Designing a minibinder for ribosome-binding factor A

The target is ribosome-binding factor A, a bacterial protein that helps the small ribosomal subunit mature. The site spans a helix, the edge of a sheet and nearby loops, mixing nonpolar and positively charged side chains. All structures and outcomes here come from computation, and none has been measured.

Target sequence: MARIRIGRLESELTKIITRTISAKLRDKNLAFITIRNLELSNDMSYAKIFYTFIGKMNKKNVQTALEKSSGVFKSEIAKAKFMRKIPNLIFQFDDISEKTRSLDDIFEKIHAEQDKNENT

Starting binder, 92 residues: SDEEKEAIREFLMEQLATILGLEEVEKIKGKESVFYLKKGGKPLLEAIVDIFEDGSIRLRVKAKKEKELEFKNPEDAVHGIVKLEDWYKELQ

Modelled complex:
Amino acid sequence: MARIRIGRLESELTKIITRTISAKLRDKNLAFITIRNLELSNDMSYAKIFYTFIGKMNKKNVQTALEKSSGVFKSEIAKAKFMRKIPNLIFQFDDISEKTRSLDDIFEKIHAEQDKNENT
Amino acid sequence: SDEEKEAIREFLMEQLATILGLEEVEKIKGKESVFYLKKGGKPLLEAIVDIFEDGSIRLRVKAKKEKELEFKNPEDAVHGIVKLEDWYKELQ
């Protein structure tokens, strides 16, 4: 396989992960996930995947579902045959919007943590 | 609500752009249901996303050819837009 620049690999990984959620996974916790950014390590051993979501979903449940689906993501990456080494996937919620909200009412500490769209 | 419909339309178009390898989604001002999906600043796909009061969705896309898909709810649309990947590749 010809060597591909890190940025191109990151774009291909983002596409595969997005397509896999859309086409292969029927988990309601994953239906409305957006991959905001993906950072592939220099040795390609892991990829940090920053995501957000819309709708009333529980952030912990989303994180757990993504982690449990890692094998499916890796299988799809392997099938695309653009990388020899399949990175471990580290999913991280992108909370930039929460940082800028500074609100709130907060609260939500009731069991409905997943209702974080944007706290208005 | 109108805000929820708008968020769903934008989400679907961002997902479709990613799946098709397009780089930018432009919402047409004054036409809340109409989007251009672009690469290199060039609009390559026009999409019209209608969300009806019963929650159903009609997606019409146009490049060299047109295609229309209907979905009974937003979750089905999320999973169904992947069908446009093969359609779009055949036009290239």

Two binder helices face the site. On helix 1, F11 lies against target F32, I33 and I54, Q15 hydrogen-bonds to the backbone of target I33, and T18 meets the target's own T18. On helix 2, P74, E75 and V78 cover target A31 and F32, H79 reaches target S22 and R26, and V82 rests on target A23. Further along, binder E85 forms salt bridges with target K15 and R19, while binder K89 sits near the like charge of target K15.

Each trial modifies the best design so far and is compared with it. Substitutions are always in the binder and carry forward only after a predicted gain.

1. What does V78E, in helix 2, do to the starting design? Prediction: essentially no change. Like valine, the glutamate contacts target F32 and bonds through its backbone to target S22. It adds packing against target A31 and a hydrogen bond to the F32 backbone, and binder A7 now meets target I54. The cost of partly burying a charge may cancel these additions. Valine stays.

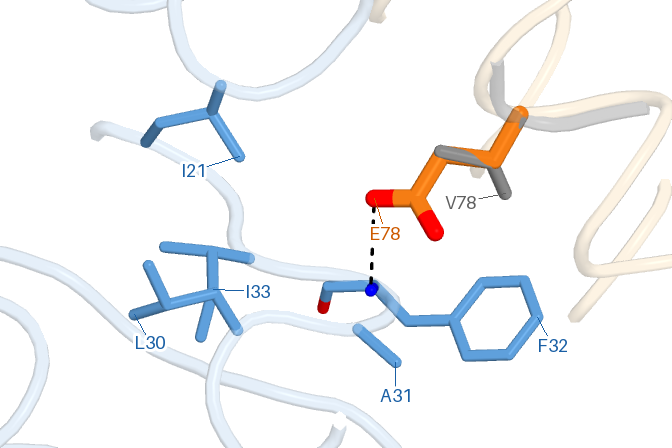
V78E, with the old side chain in gray, the new one in orange and target residues, including A31, F32 and I33, in blue. In every panel, a dashed line is a polar contact in that particular model; only those that persist from model to model count as bonds in the text.

2. What happens when E75K and E85K reverse two charges on helix 2? Prediction: a large loss. Binder E75 lay against target A31, and binder E85 paired with target K15 and R19. With the lysines, the binder cannot be placed reliably. Repulsion from this positive surface is a plausible cause, though the trial does not separate the substitutions.

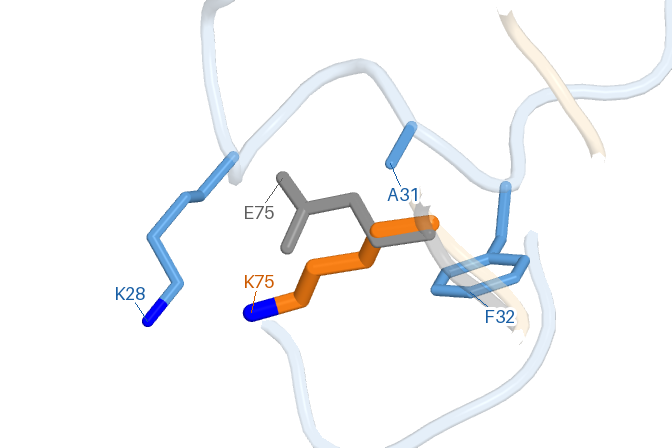
E75K near target K28, A31 and F32, with the variant laid onto the earlier design's pose.

3. How does N73D, in the loop just before helix 2, fare? Prediction: a gain. Neither asparagine nor aspartate keeps a lasting contact with the target, so the contacts do not explain it. Aspartate might stabilize the start of the helix or complement the site's positive charge from a distance. N73D is carried forward.

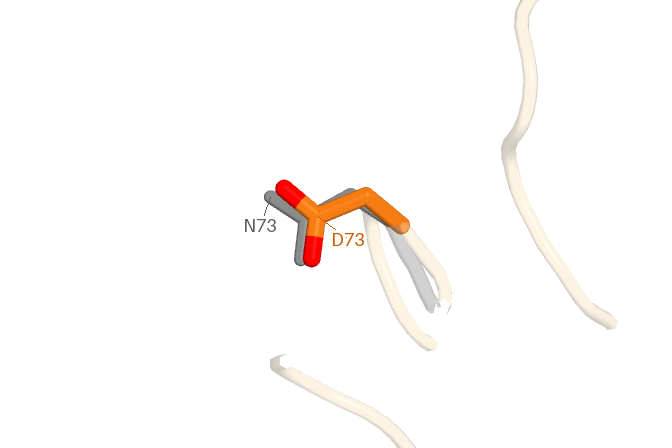
N73D, with no target residue near enough to be drawn.

4. What follows from pairing R58K, in strand 4, with V82K, in helix 2? Prediction: the pair brings a large loss. Binder R58 had no regular partner on the target, whereas V82 sat against target R19 and A23. The variant has no dependable modelled position. A lysine crowded beside target R19 seems the likelier problem, but R58K cannot be excluded.

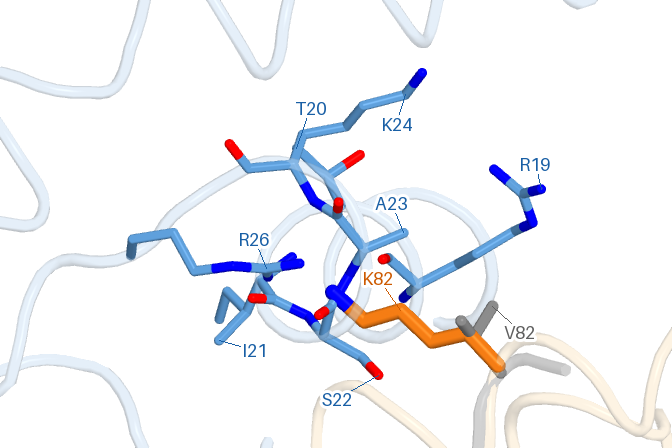
V82K near target R19, S22 and A23, with the variant superimposed on the earlier design's pose.

5. What is the effect of Q15R, in helix 1? Prediction: a large gain. Glutamine hydrogen-bonded to the backbone of target I33. Arginine keeps that bond, adds others to target S22 and the backbone of target A31, and lies along target T18. Its reach and its broad, hydrogen-donating tip probably let it tie these parts of the site together. Meanwhile, binder V82 trades target R19 for S22, and binder F11 loses contact with target I33. Q15R joins N73D in the best design so far.

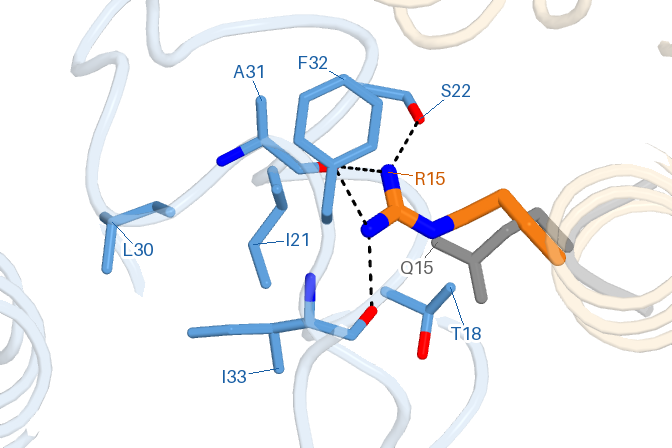
Q15R among target T18, S22, A31 and I33.

6. How does the design respond to F11N, one helical turn away? Prediction: with a large loss. The phenylalanine covered target F32 and I54, and with asparagine no convincing arrangement of the complex emerges. A small polar amide is presumably a poor partner for these nonpolar side chains, since it would give up water and get little in return.

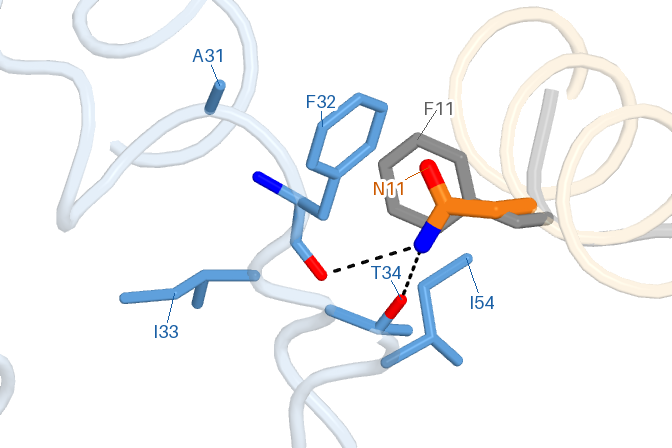
F11N beside target F32, I33 and I54.

7. What comes of I8S in helix 1 together with V78I in helix 2? Prediction: a large loss results. Binder I8 only grazed target I54, and serine makes no persistent contact. Isoleucine at 78 preserves valine's backbone bond to target S22 and its packing on target A31 and F32. Such small changes in contact do not account for the outcome. Serine may weaken the binder's own packing, or the larger isoleucine may fit less well.

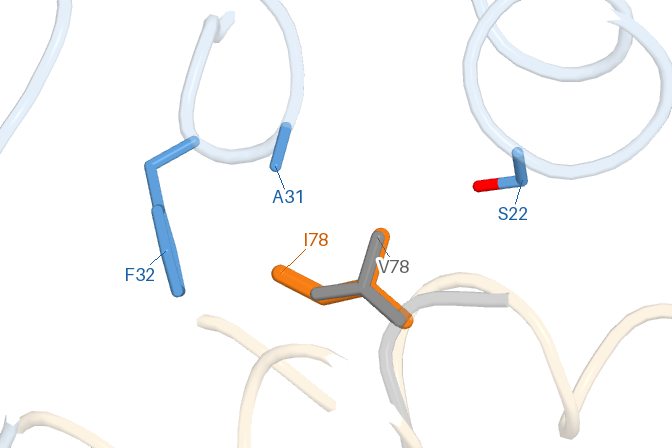
V78I near target S22, A31 and F32, with the old binder laid onto the new pose.

8. What does H79E do in helix 2? Prediction: it causes a large loss. Histidine hydrogen-bonded to the backbone of target S22 and leaned on target R26, while glutamate merely brushes S22. New contacts from binder E75 to target F32 and from binder V78 to target S22 do not compensate. Despite the opposite charges, no salt bridge to R26 appears. The position seems to call for histidine's flat ring and its ability to donate a hydrogen bond.

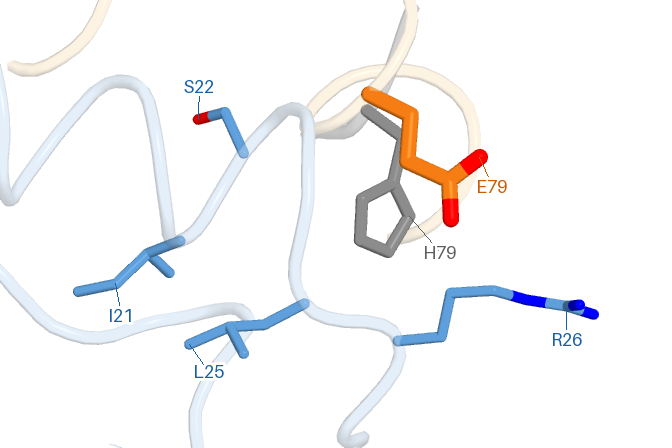
H79E next to target S22, L25 and R26.

9. And H79T, at the same position? Prediction: the loss is again large. Threonine makes only glancing contact with target S22 and R26, in place of histidine's hydrogen bond and packing. Its hydroxyl can donate a hydrogen bond, but the side chain is probably too short to deliver it here.

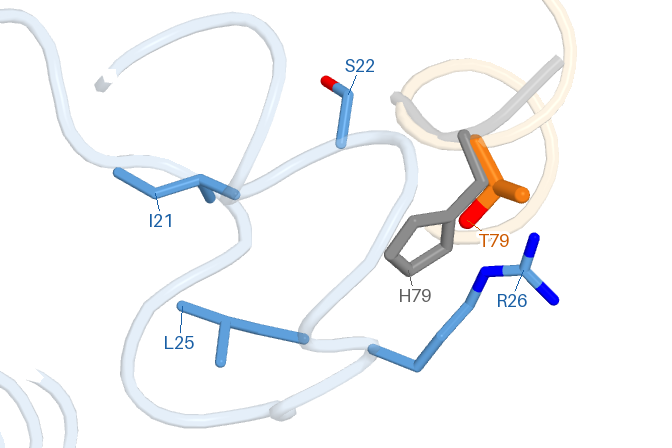
H79T with target I21, S22, L25 and R26.

10. What happens with M13A, in helix 1? Prediction: no appreciable change. Neither side chain engages the target steadily, which suggests that the interface has little use for methionine's bulk here. The substitution is not kept.

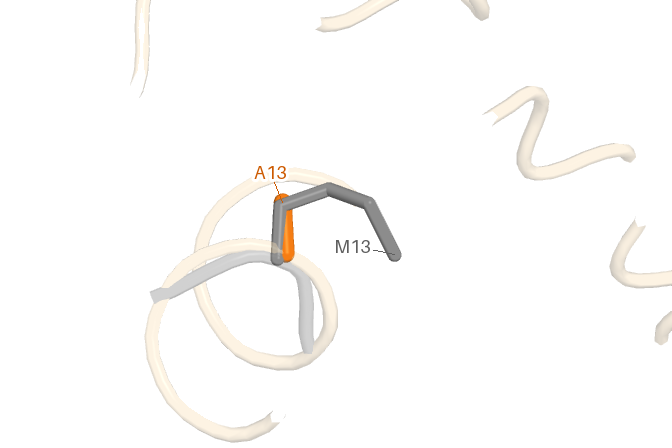
M13A, with no target residue within drawing range.

11. How do E14Q in helix 1 and V78I in helix 2 fare together? Prediction: a loss. Neutral glutamine gives up the salt bridge between binder E14 and target R36. Isoleucine retains valine's contacts and also presses against target S22. The missing charge pair is a reasonable explanation, but V78I was also part of trial 7 and is not tested alone, so it may share responsibility.

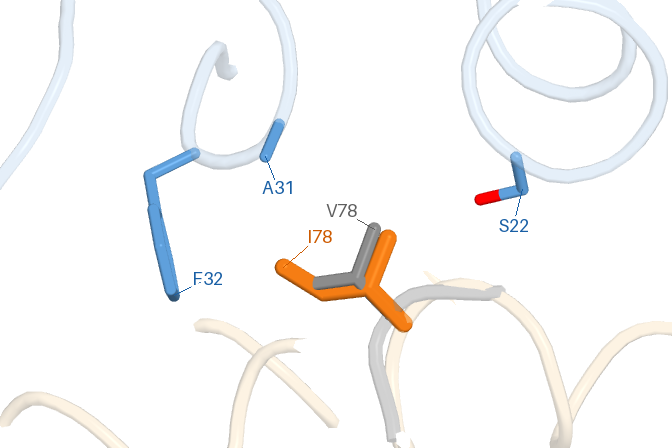
V78I beside target S22, A31 and F32.

12. What does R15K, which keeps the positive charge on helix 1, do? Prediction: a large loss follows. Arginine packed along target T18 and bonded to target S22 and the backbones of A31 and I33. Lysine only skims those residues and target I21, and the binder shifts on the site. Charge alone appears insufficient, probably because lysine's amino group cannot span the acceptors that arginine's flat guanidinium reaches.

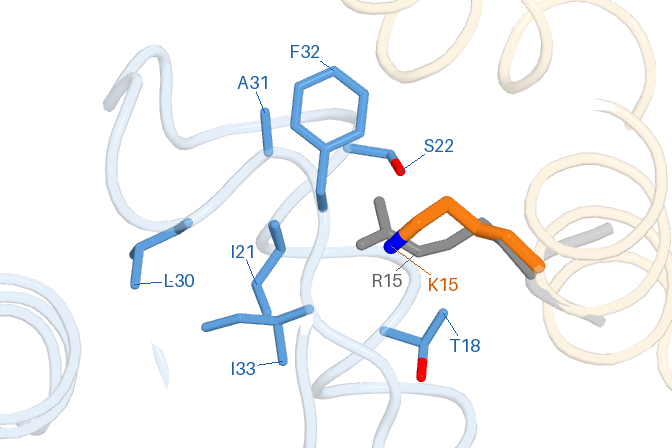
R15K among target T18, I21, S22, A31 and I33.

13. What is the effect of E90S, near the end of helix 2? Prediction: the design stays about level. Neither glutamate nor serine holds a contact with the target, so this particular negative charge seems dispensable. The best design so far is unchanged.

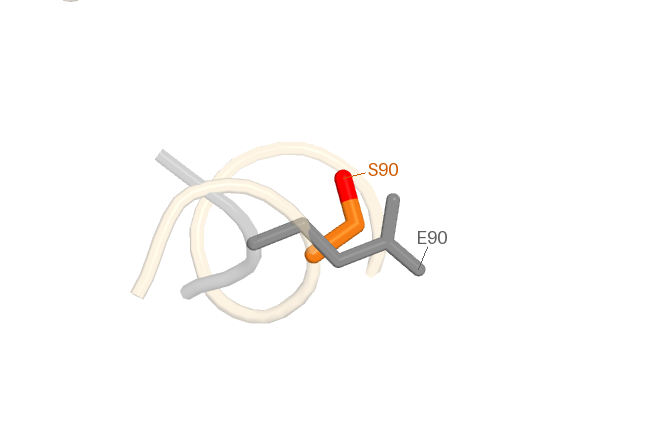
E90S, with no target residue close enough to show.

14. How about E85N, earlier in the same helix? Prediction: this is a loss. The salt bridge from binder E85 to target R19 becomes a hydrogen bond, and binder V82 loses its packing against target S22. A shorter, neutral side chain still reaches the arginine but is expected to hold it less firmly. Unlike the charge at 90, this one has a direct partner.

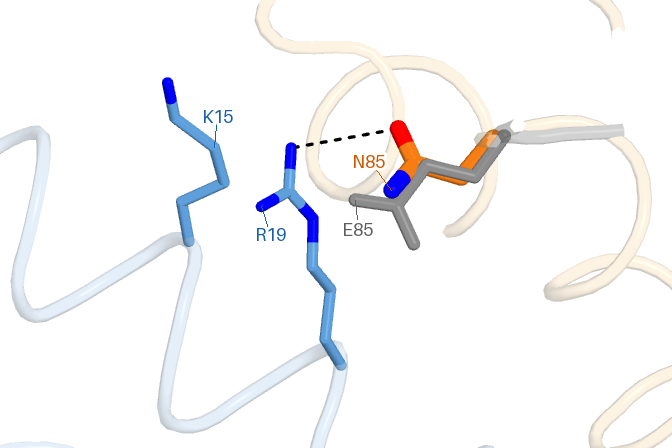
E85N facing target K15 and R19.

15. What comes of R15V, in helix 1? Prediction: a large loss. Arginine's links to target T18, S22, A31 and I33 give way to a complex with no well-defined geometry. Valine's side chain is short and cannot form hydrogen bonds. Taken with glutamine and lysine, it suggests that this position needs both length and a tip able to bond in several directions.

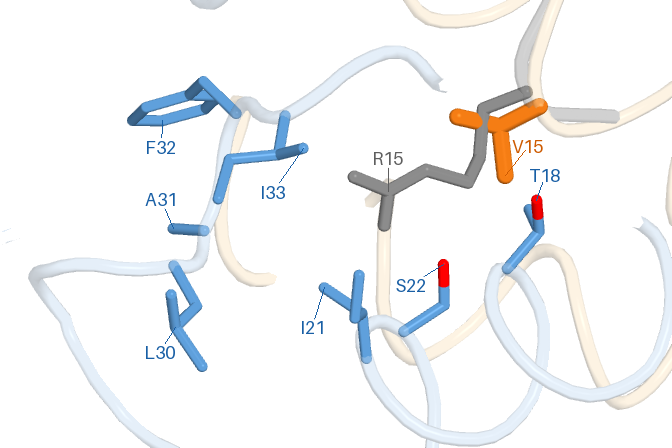
R15V with target T18, S22, A31 and I33.

16. What happens when E10L and F11V change neighbouring residues in helix 1? Prediction: together they give a gain. Binder position 10 has no sustained target contact before or after. Valine at 11 keeps phenylalanine's contacts with target F32 and I54, and binder A7 now settles against I54. Set beside F11N, this suggests that nonpolar character matters more than an aromatic ring. Valine may allow a closer approach, or leucine may stabilize the helix, but neither can be credited alone. Both are carried forward.

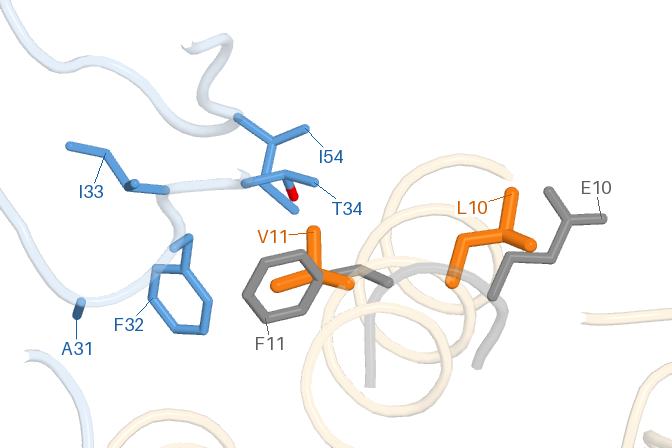
F11V and E10L, with target F32, T34 and I54 among the residues drawn.

17. How does E75Q, near the start of helix 2, fare? Prediction: little or no change. In the best design so far, binder E75 rests against target K28, and glutamine does the same. The contact apparently depends little on a negative charge. Glutamate stays.

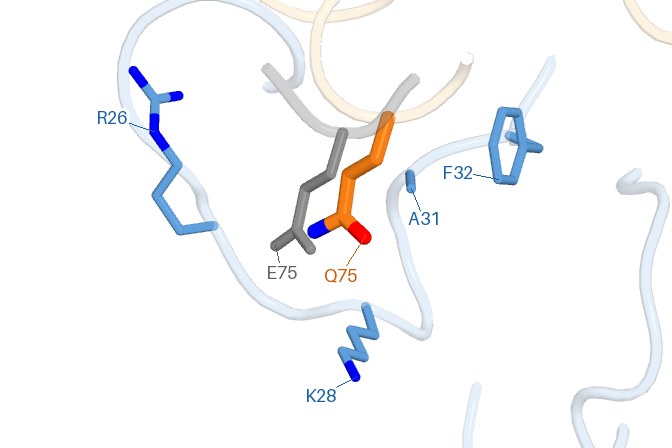
E75Q near target R26, K28, A31 and F32.

The best design overall is that of trial 16, which carries E10L, F11V, Q15R and N73D. It shows a large predicted gain over the start, and its interface is modelled with confidence.

Final binder: SDEEKEAIRLVLMERLATILGLEEVEKIKGKESVFYLKKGGKPLLEAIVDIFEDGSIRLRVKAKKEKELEFKDPEDAVHGIVKLEDWYKELQ

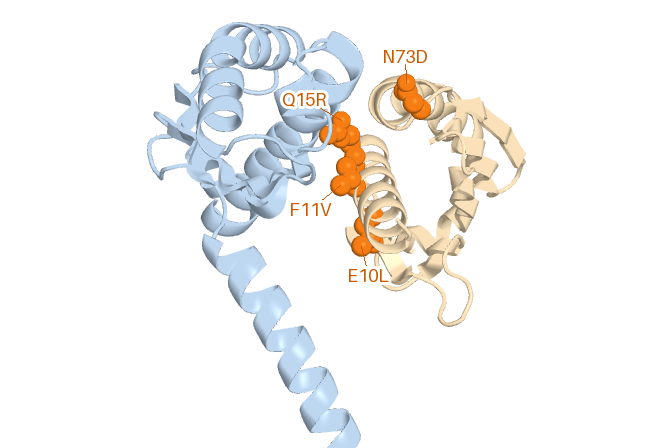
The whole final complex, with the target in pale blue, the binder in pale orange and the side chains that differ from the start as orange spheres.

On binder helix 1, the predictions favor arginine at 15, lying along target T18 and hydrogen-bonding to target S22 and the backbones of A31 and I33. They favor a nonpolar side chain at 11, valine or phenylalanine, against target F32 and I54, with binder A7 alongside. Glutamate at 14 pairs with target R36 and is probably worth keeping. Binder T18 and I19 add packing along the target's helix, although neither is varied.

On helix 2, the predictions favor histidine at 79 for target S22 and R26, and glutamate at 85 for target R19. Valine suits 78, beside target A31 and F32, though glutamate does about as well. Valine also serves at 82, against target S22 and A23. Away from direct contact, aspartate is preferred to asparagine at 73, while 13 and 90 tolerate smaller side chains.

The choices to avoid, on these predictions, are lysine or valine at binder position 15, asparagine at 11 or 85, and glutamate or threonine at 79. Lysines facing the positive site at 75, 82 or 85, serine at 8 and isoleucine at 78 also deserve caution, although the evidence against them comes only from paired substitutions.